# Minibinder design against a YlbF family regulator

The target is a YlbF family regulator from a Tissierellia bacterium.

Target sequence: MNPYDKARELKTAIELSQDYKKFNEAKEKLEEDKAASEMVEDFREKQFDLQRRQMLGEELGQEEMDKVQELYSILSMNKIAAEYLAAEFSYARLMQDISEILAELME

Starting binder: MERKLNKYEEKVLELLETAAPIFNGDSDVLKAIKIFRHEGKSLFFFYFKVLSFVKKKAREGESPKKIEEGKQILHMIILLVINDN

All structures and outcomes here are computed, with each sequence change judged from a predicted interface rather than by experiment.

## E69D + L79V

Binder E69 rests on target M55, and L79 on target E88. Shortening both is predicted to be tolerated, and the starting design remains the running best. D69 and V79 keep the same partners, suggesting that neither contact needs the extra length.

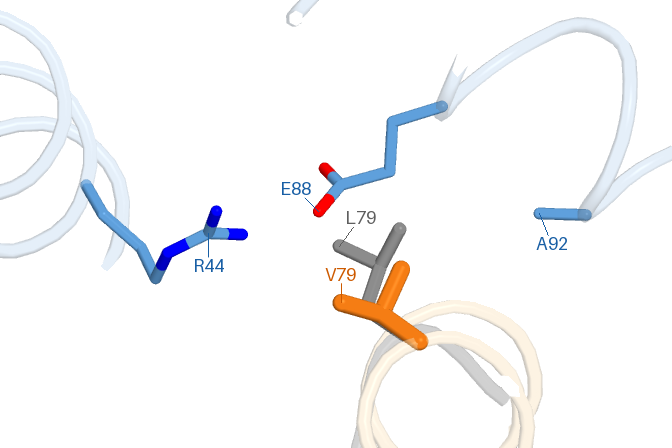
L79V near target R44, E88 and A92, with the old side chain gray, the new one orange and target residues blue. Here and below, any dashes link polar atoms that lie close in one sampled model; the text follows the consensus of the predictions, so the two can differ.

## F48N + L74N

Binder F48 lies against target L102, A103 and M106, while L74 grazes target Q96. The mutant is predicted to be damaging. N48 only brushes target S99, and N74 has no steady partner. A small polar side chain probably covers the hydrophobic patch poorly.

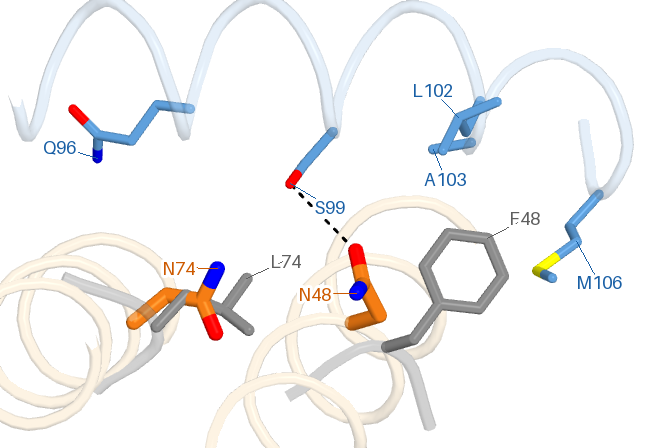
F48N + L74N beside target Q96, S99, L102, A103 and M106.

## V12W + L15W + Y47N + L74V

Binder L15 contacts target R52 and M55, and Y47 contacts target S99; V12 and L74 skim target F48 and Q96, respectively. Together the replacements are predicted to be severely damaging. Both tryptophans and V74 add contacts, but N47 nearly leaves S99 and binder K7 and K55 each lose a salt bridge. The bulky rings may disturb the fit.

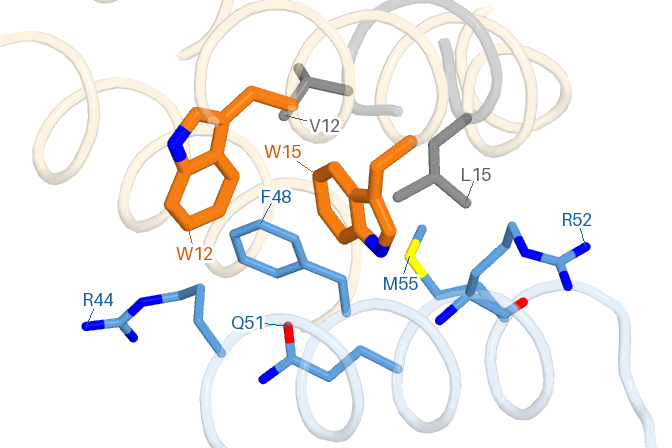
L15W + V12W with target R44, F48, Q51, R52 and M55.

## Y8L

Binder Y8 hydrogen-bonds to target E41 and also lies against target R44, E45 and F48. Leucine here is predicted to be damaging. L8 holds none of these contacts, probably because it lacks both the ring's reach and the hydroxyl.

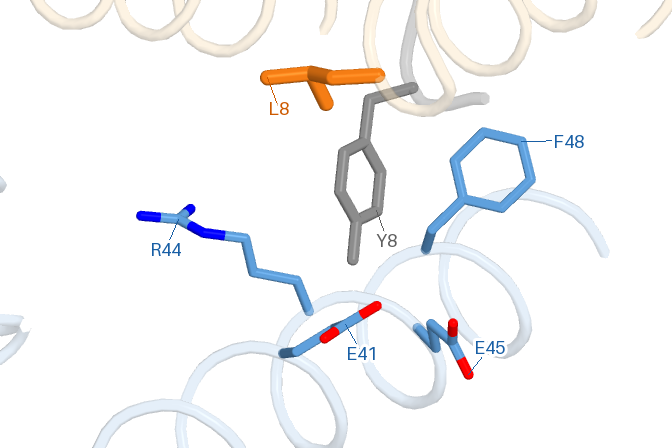
Y8L opposite target E41, R44, E45 and F48.

## F44V + L51T + E69M + I78T

Binder L51 sits on target S99 and A103, I78 on target M95 and Q96, and E69 on target M55; F44 grazes S99. This combination is predicted to be damaging. V44 loses touch, T51 trades S99 for target E100, T78 shifts to target A92, and M69 stays on M55. Shrinking three hydrophobic side chains may leave the interface underfilled.

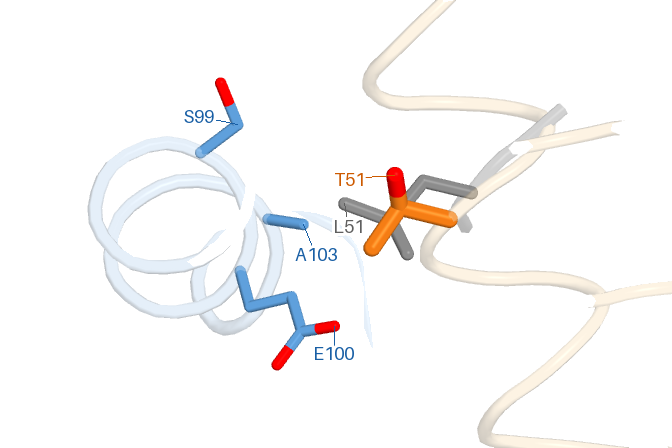
L51T beside target S99, E100 and A103.

## E14Q

Binder E14 makes only glancing contact with target R52. Removing its charge is predicted to be advantageous, giving a new running best. Q14 is just as marginal, so its own contacts do not explain the gain. Nearby, binder K11 takes over K7's salt bridge to target E45, Y8 loses some packing, and T18 settles on target R52 and M55. The first helix may sit better.

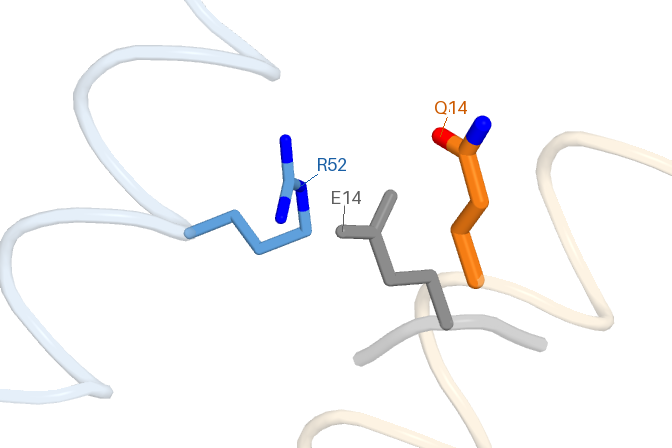
E14Q near target R52.

## K55Y + L79I

Binder K55 forms salt bridges with target E100 and E107 and touches target A103; L79 rests on target E88. The pair is predicted to be damaging. I79 adds target R44 and F48, but Y55 keeps only packing against E107. Losing the positive charge between two glutamates is the likely cost.

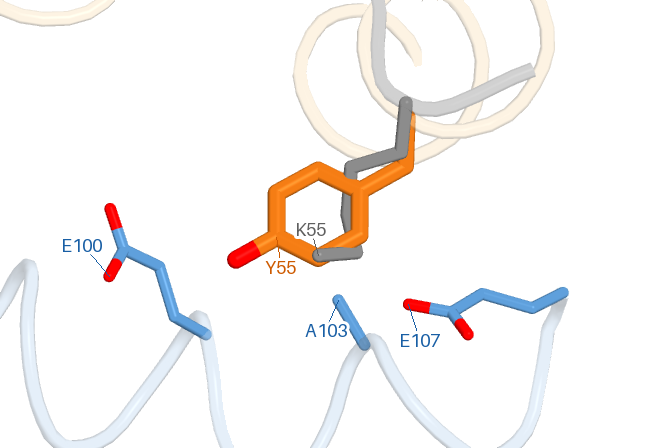
K55Y with target E100, A103 and E107.

## L51Q + H75P

Binder L51 contacts target S99, E100 and A103, while H75 brushes target Q96. Replacing both is predicted to be highly damaging. Q51 hydrogen-bonds to E100, which binder K55 no longer pairs with, and P75 meets Q96. Proline may distort the fourth helix, and glutamine may suit the surface around A103 less well.

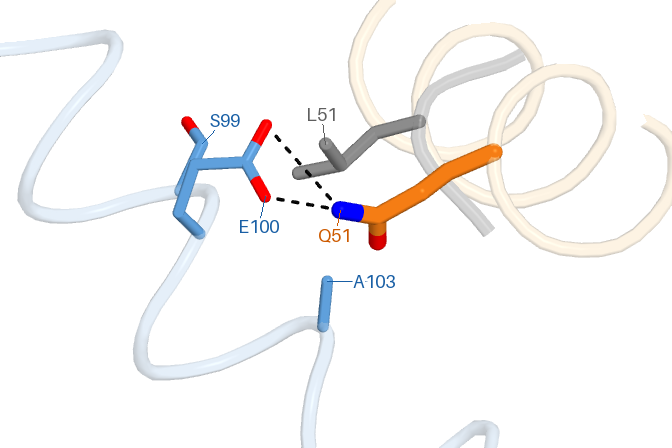
L51Q against target S99, E100 and A103.

## F44Y + Y47D + R59F + L80F

Binder Y47 hydrogen-bonds to target Q96 and rests on target S99, and R59 lies along target E107. F44 skims target M95 and S99, and L80 skims target F48. The set is predicted to be severely damaging. F80 gains packing on target F48, but Y44, D47 and F59 have no steady partners, suggesting that the third helix loses much of its hold.

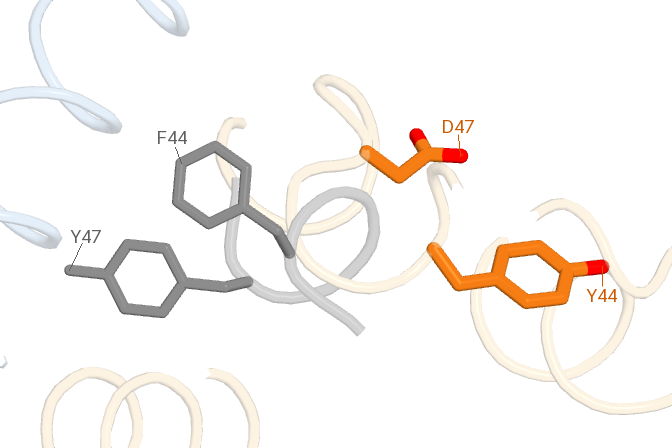
Y47D + F44Y, with the old binder overlaid on the new pose and no target residue near enough to draw.

## H75K + L79N

Binder H75 grazes target Q96, and L79 contacts target E88. This mutant is predicted to be advantageous and becomes the running best. K75 still only grazes Q96, N79 lightly touches E88 and target A92, and binder Q72 replaces E69 on target M55. These contacts offer no clear explanation, though asparagine may suit the charged surroundings better than leucine.

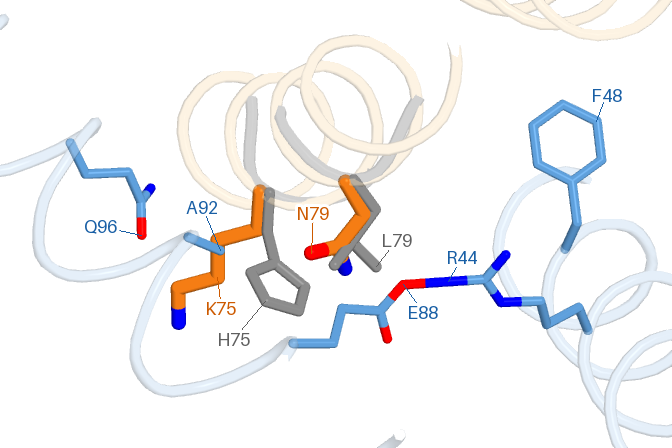
L79N + H75K near target R44, F48, E88, A92 and Q96.

## I78M

Binder I78 lies against target M95 and Q96. Methionine is predicted to be damaging. M78 keeps both partners and adds target A92, so the contacts do not account for the loss.

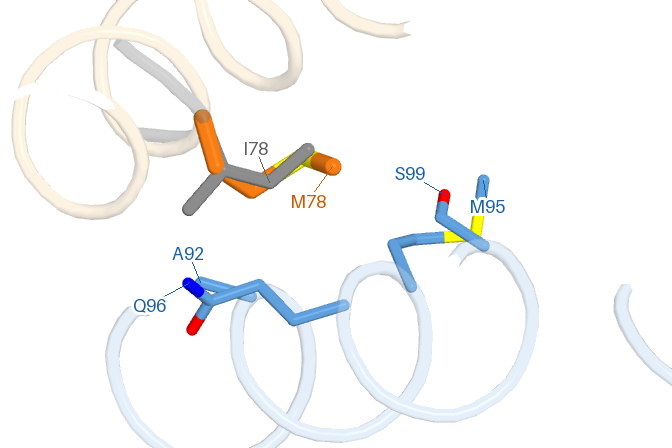
I78M with target A92, M95, Q96 and S99.

## A32I + F48M + E69Y + I78M

Binder F48 covers target L102, A103 and M106, I78 meets target M95 and Q96, E69 skims target M55, and A32 has no steady partner. The combination is predicted to be advantageous, and all four replacements enter the running best. M48 sits on target S99 and A103, Y69 packs against M55, M78 adds target A92, and I32 remains without a partner. Since I78M alone fared worse, the benefit probably depends on the others, perhaps a more adaptable M48 or the ring of Y69.

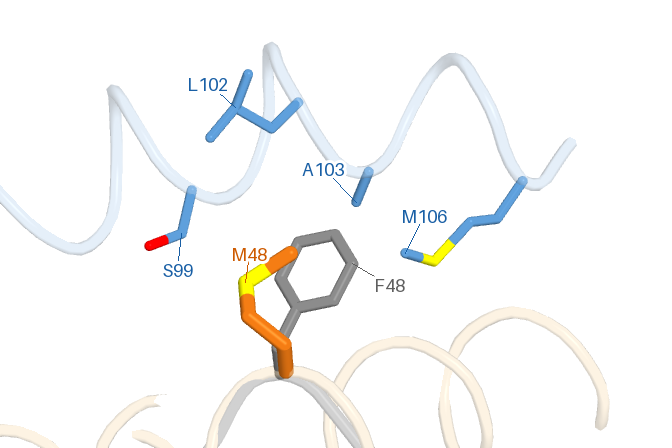
F48M beside target S99, L102, A103 and M106.

## Y47F + K55E + I73V + N85D

Binder K55 pairs with target E100 and E107, Y47 rests on target S99, I73 touches target M55, and N85 brushes target K27. Changing all four is predicted to be damaging. F47 and V73 keep their packing, while D85 loses touch. E55 gives up both salt bridges and puts a negative charge near E107, the likeliest cause.

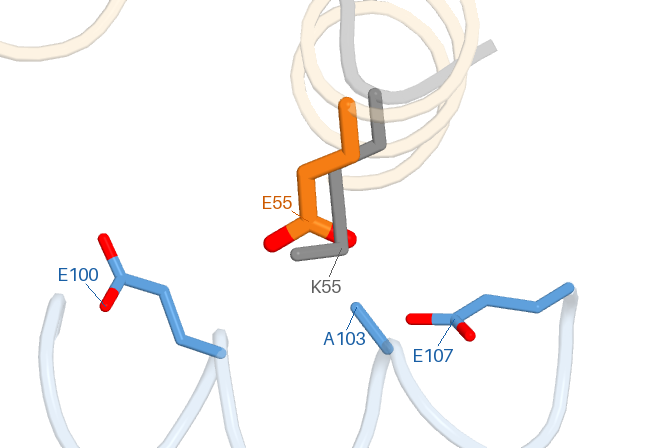
K55E opposite target E100, A103 and E107.

## N83D

Binder N83 hydrogen-bonds to target Y84 and E88, with a backbone hydrogen bond linking it to target K27. Aspartate is predicted to be tolerated, leaving the running best unchanged. D83 keeps the K27 and Y84 bonds, and added packing elsewhere may offset its like charge near E88.

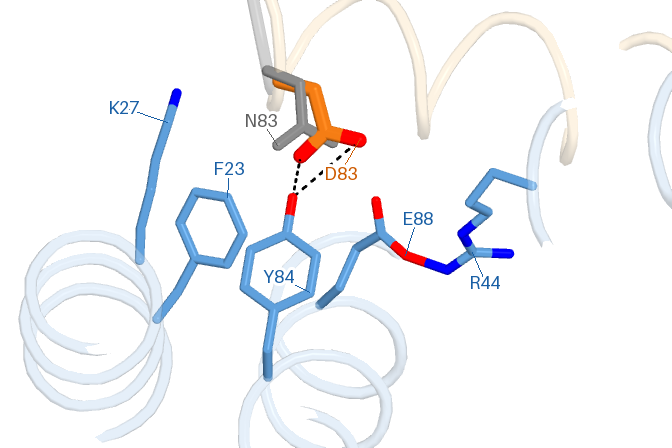
N83D among target F23, K27, R44, Y84 and E88.

## Q72R

Binder Q72 lies against target M55. Arginine is predicted to be tolerated but is not carried forward. R72 also reaches target Q51 and hydrogen-bonds to target Q54, contacts that may be too exposed to add much.

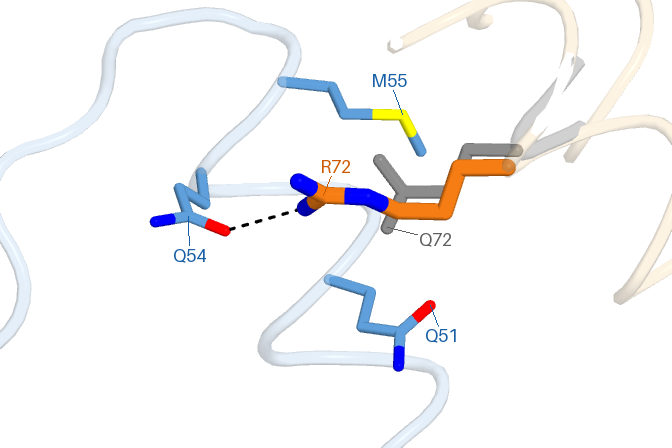
Q72R with target Q51, Q54 and M55.

## Q72R + N83L

Binder Q72 touches target M55, while N83 bonds to target K27, Y84 and E88. This pair is predicted to be tolerated, and the running best stands. R72 again adds target Q51 and Q54, and L83 trades its hydrogen bonds for packing on target R44. As Q72R alone changed little, those bonds appear dispensable.

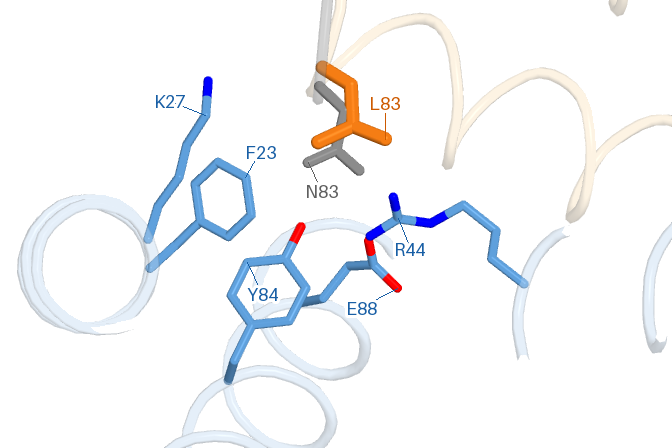
N83L near target F23, K27, R44, Y84 and E88.

## Q14M + L15E + F44Y + N85Q

Binder Q14 and L15 both now rest on target F48; F44 grazes target S99, and N85 target K27. The mutant is predicted to be highly damaging. Y44 gains a hydrogen bond to S99 and Q85 remains marginal, but M14 and E15 largely leave target F48, and binder T18, Q72 and I73 lose target M55. A charge at position 15 may unsettle this hydrophobic cluster.

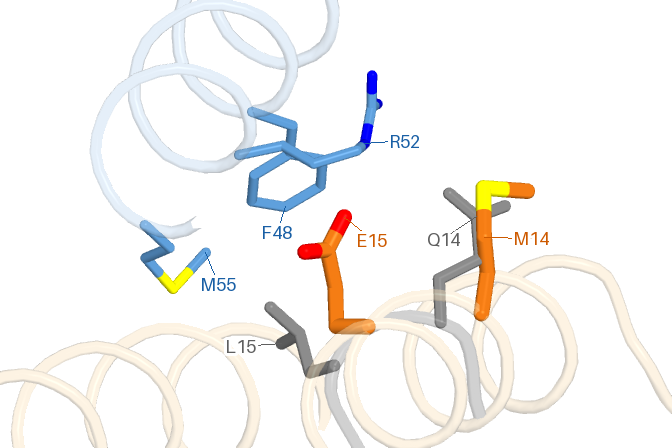
L15E + Q14M beside target F48, R52 and M55.

## K55L + I73M + I82M + N83L

Binder K55 bridges target E100 and E107, I73 touches target M55, I82 nestles against target F23, Y91 and A92, and N83 bonds to target K27, Y84 and E88. These replacements are predicted to be severely damaging. M82 adds target M95, but L55 forms no salt bridges, and M73 and L83 make only faint contact. N83L was tolerated earlier, so the lost lysine is a stronger suspect.

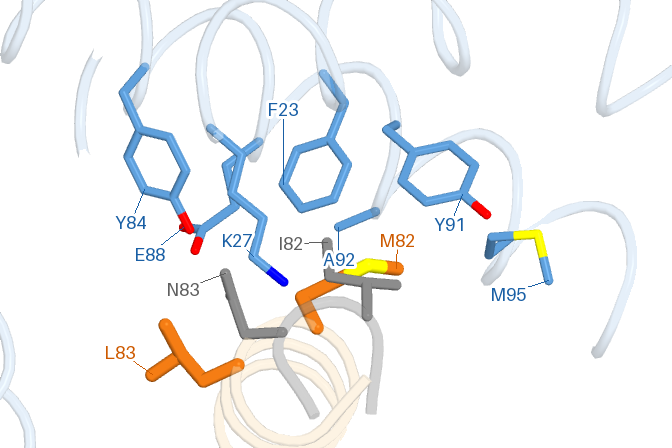
I82M + N83L with target F23, K27, Y84, E88, Y91, A92 and M95.

## K7R

Binder K7 now only brushes target E41. Arginine is predicted to be tolerated and is not kept. R7 forms a salt bridge with E41, which may count for little at the edge of the interface.

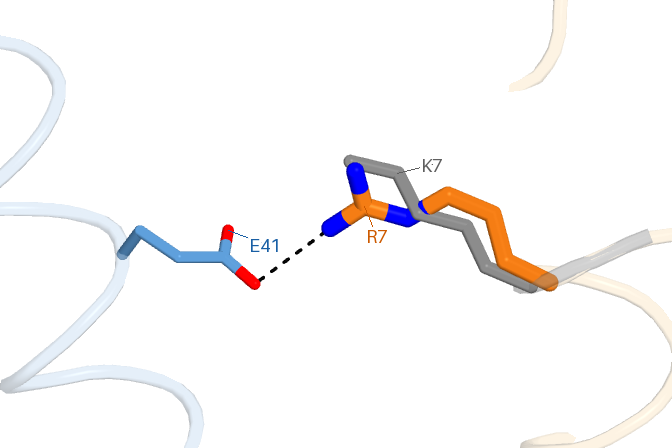
K7R near target E41.

## What the predictions favor

The best design carries E14Q + A32I + F48M + E69Y + H75K + I78M + L79N. It is predicted to be far better than the start, with a confidently modelled interface.

Final binder: MERKLNKYEEKVLQLLETAAPIFNGDSDVLKIIKIFRHEGKSLFFFYMKVLSFVKKKAREGESPKKIEYGKQILKMIMNLVINDN

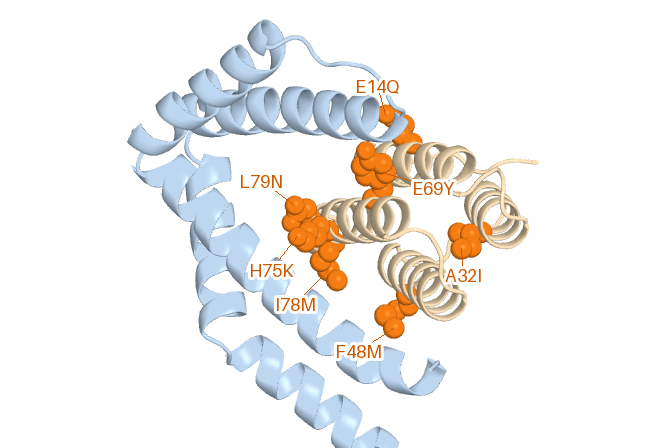
The final complex, with the target pale blue, the binder pale orange and side chains that differ from the start as orange spheres.

The predictions favor covering two regions of the target. Around target F48 and M55, they favor uncharged side chains such as binder Q14, L15, T18, I22, Y69, I73 and M76, with K11 pairing with target E45. Along the helix from target Y91 to A103, they favor hydrophobic packing from binder Y47, M48, L51, I82 and position 78, where methionine helped only in combination, if at all.

A positive charge at binder position 55, facing target E100 and E107, looks especially valuable: every mutant lacking it fared worse, though each carried other replacements. Binder positions 7, 72, 79 and 83 appear more forgiving.

The predictions argue against shortening binder Y8 and, on evidence from combined replacements, against small polar residues at 47, 48 or 51, tryptophan or glutamate at 15, and proline at 75. An added contact or salt bridge does not by itself signal a better predicted interface.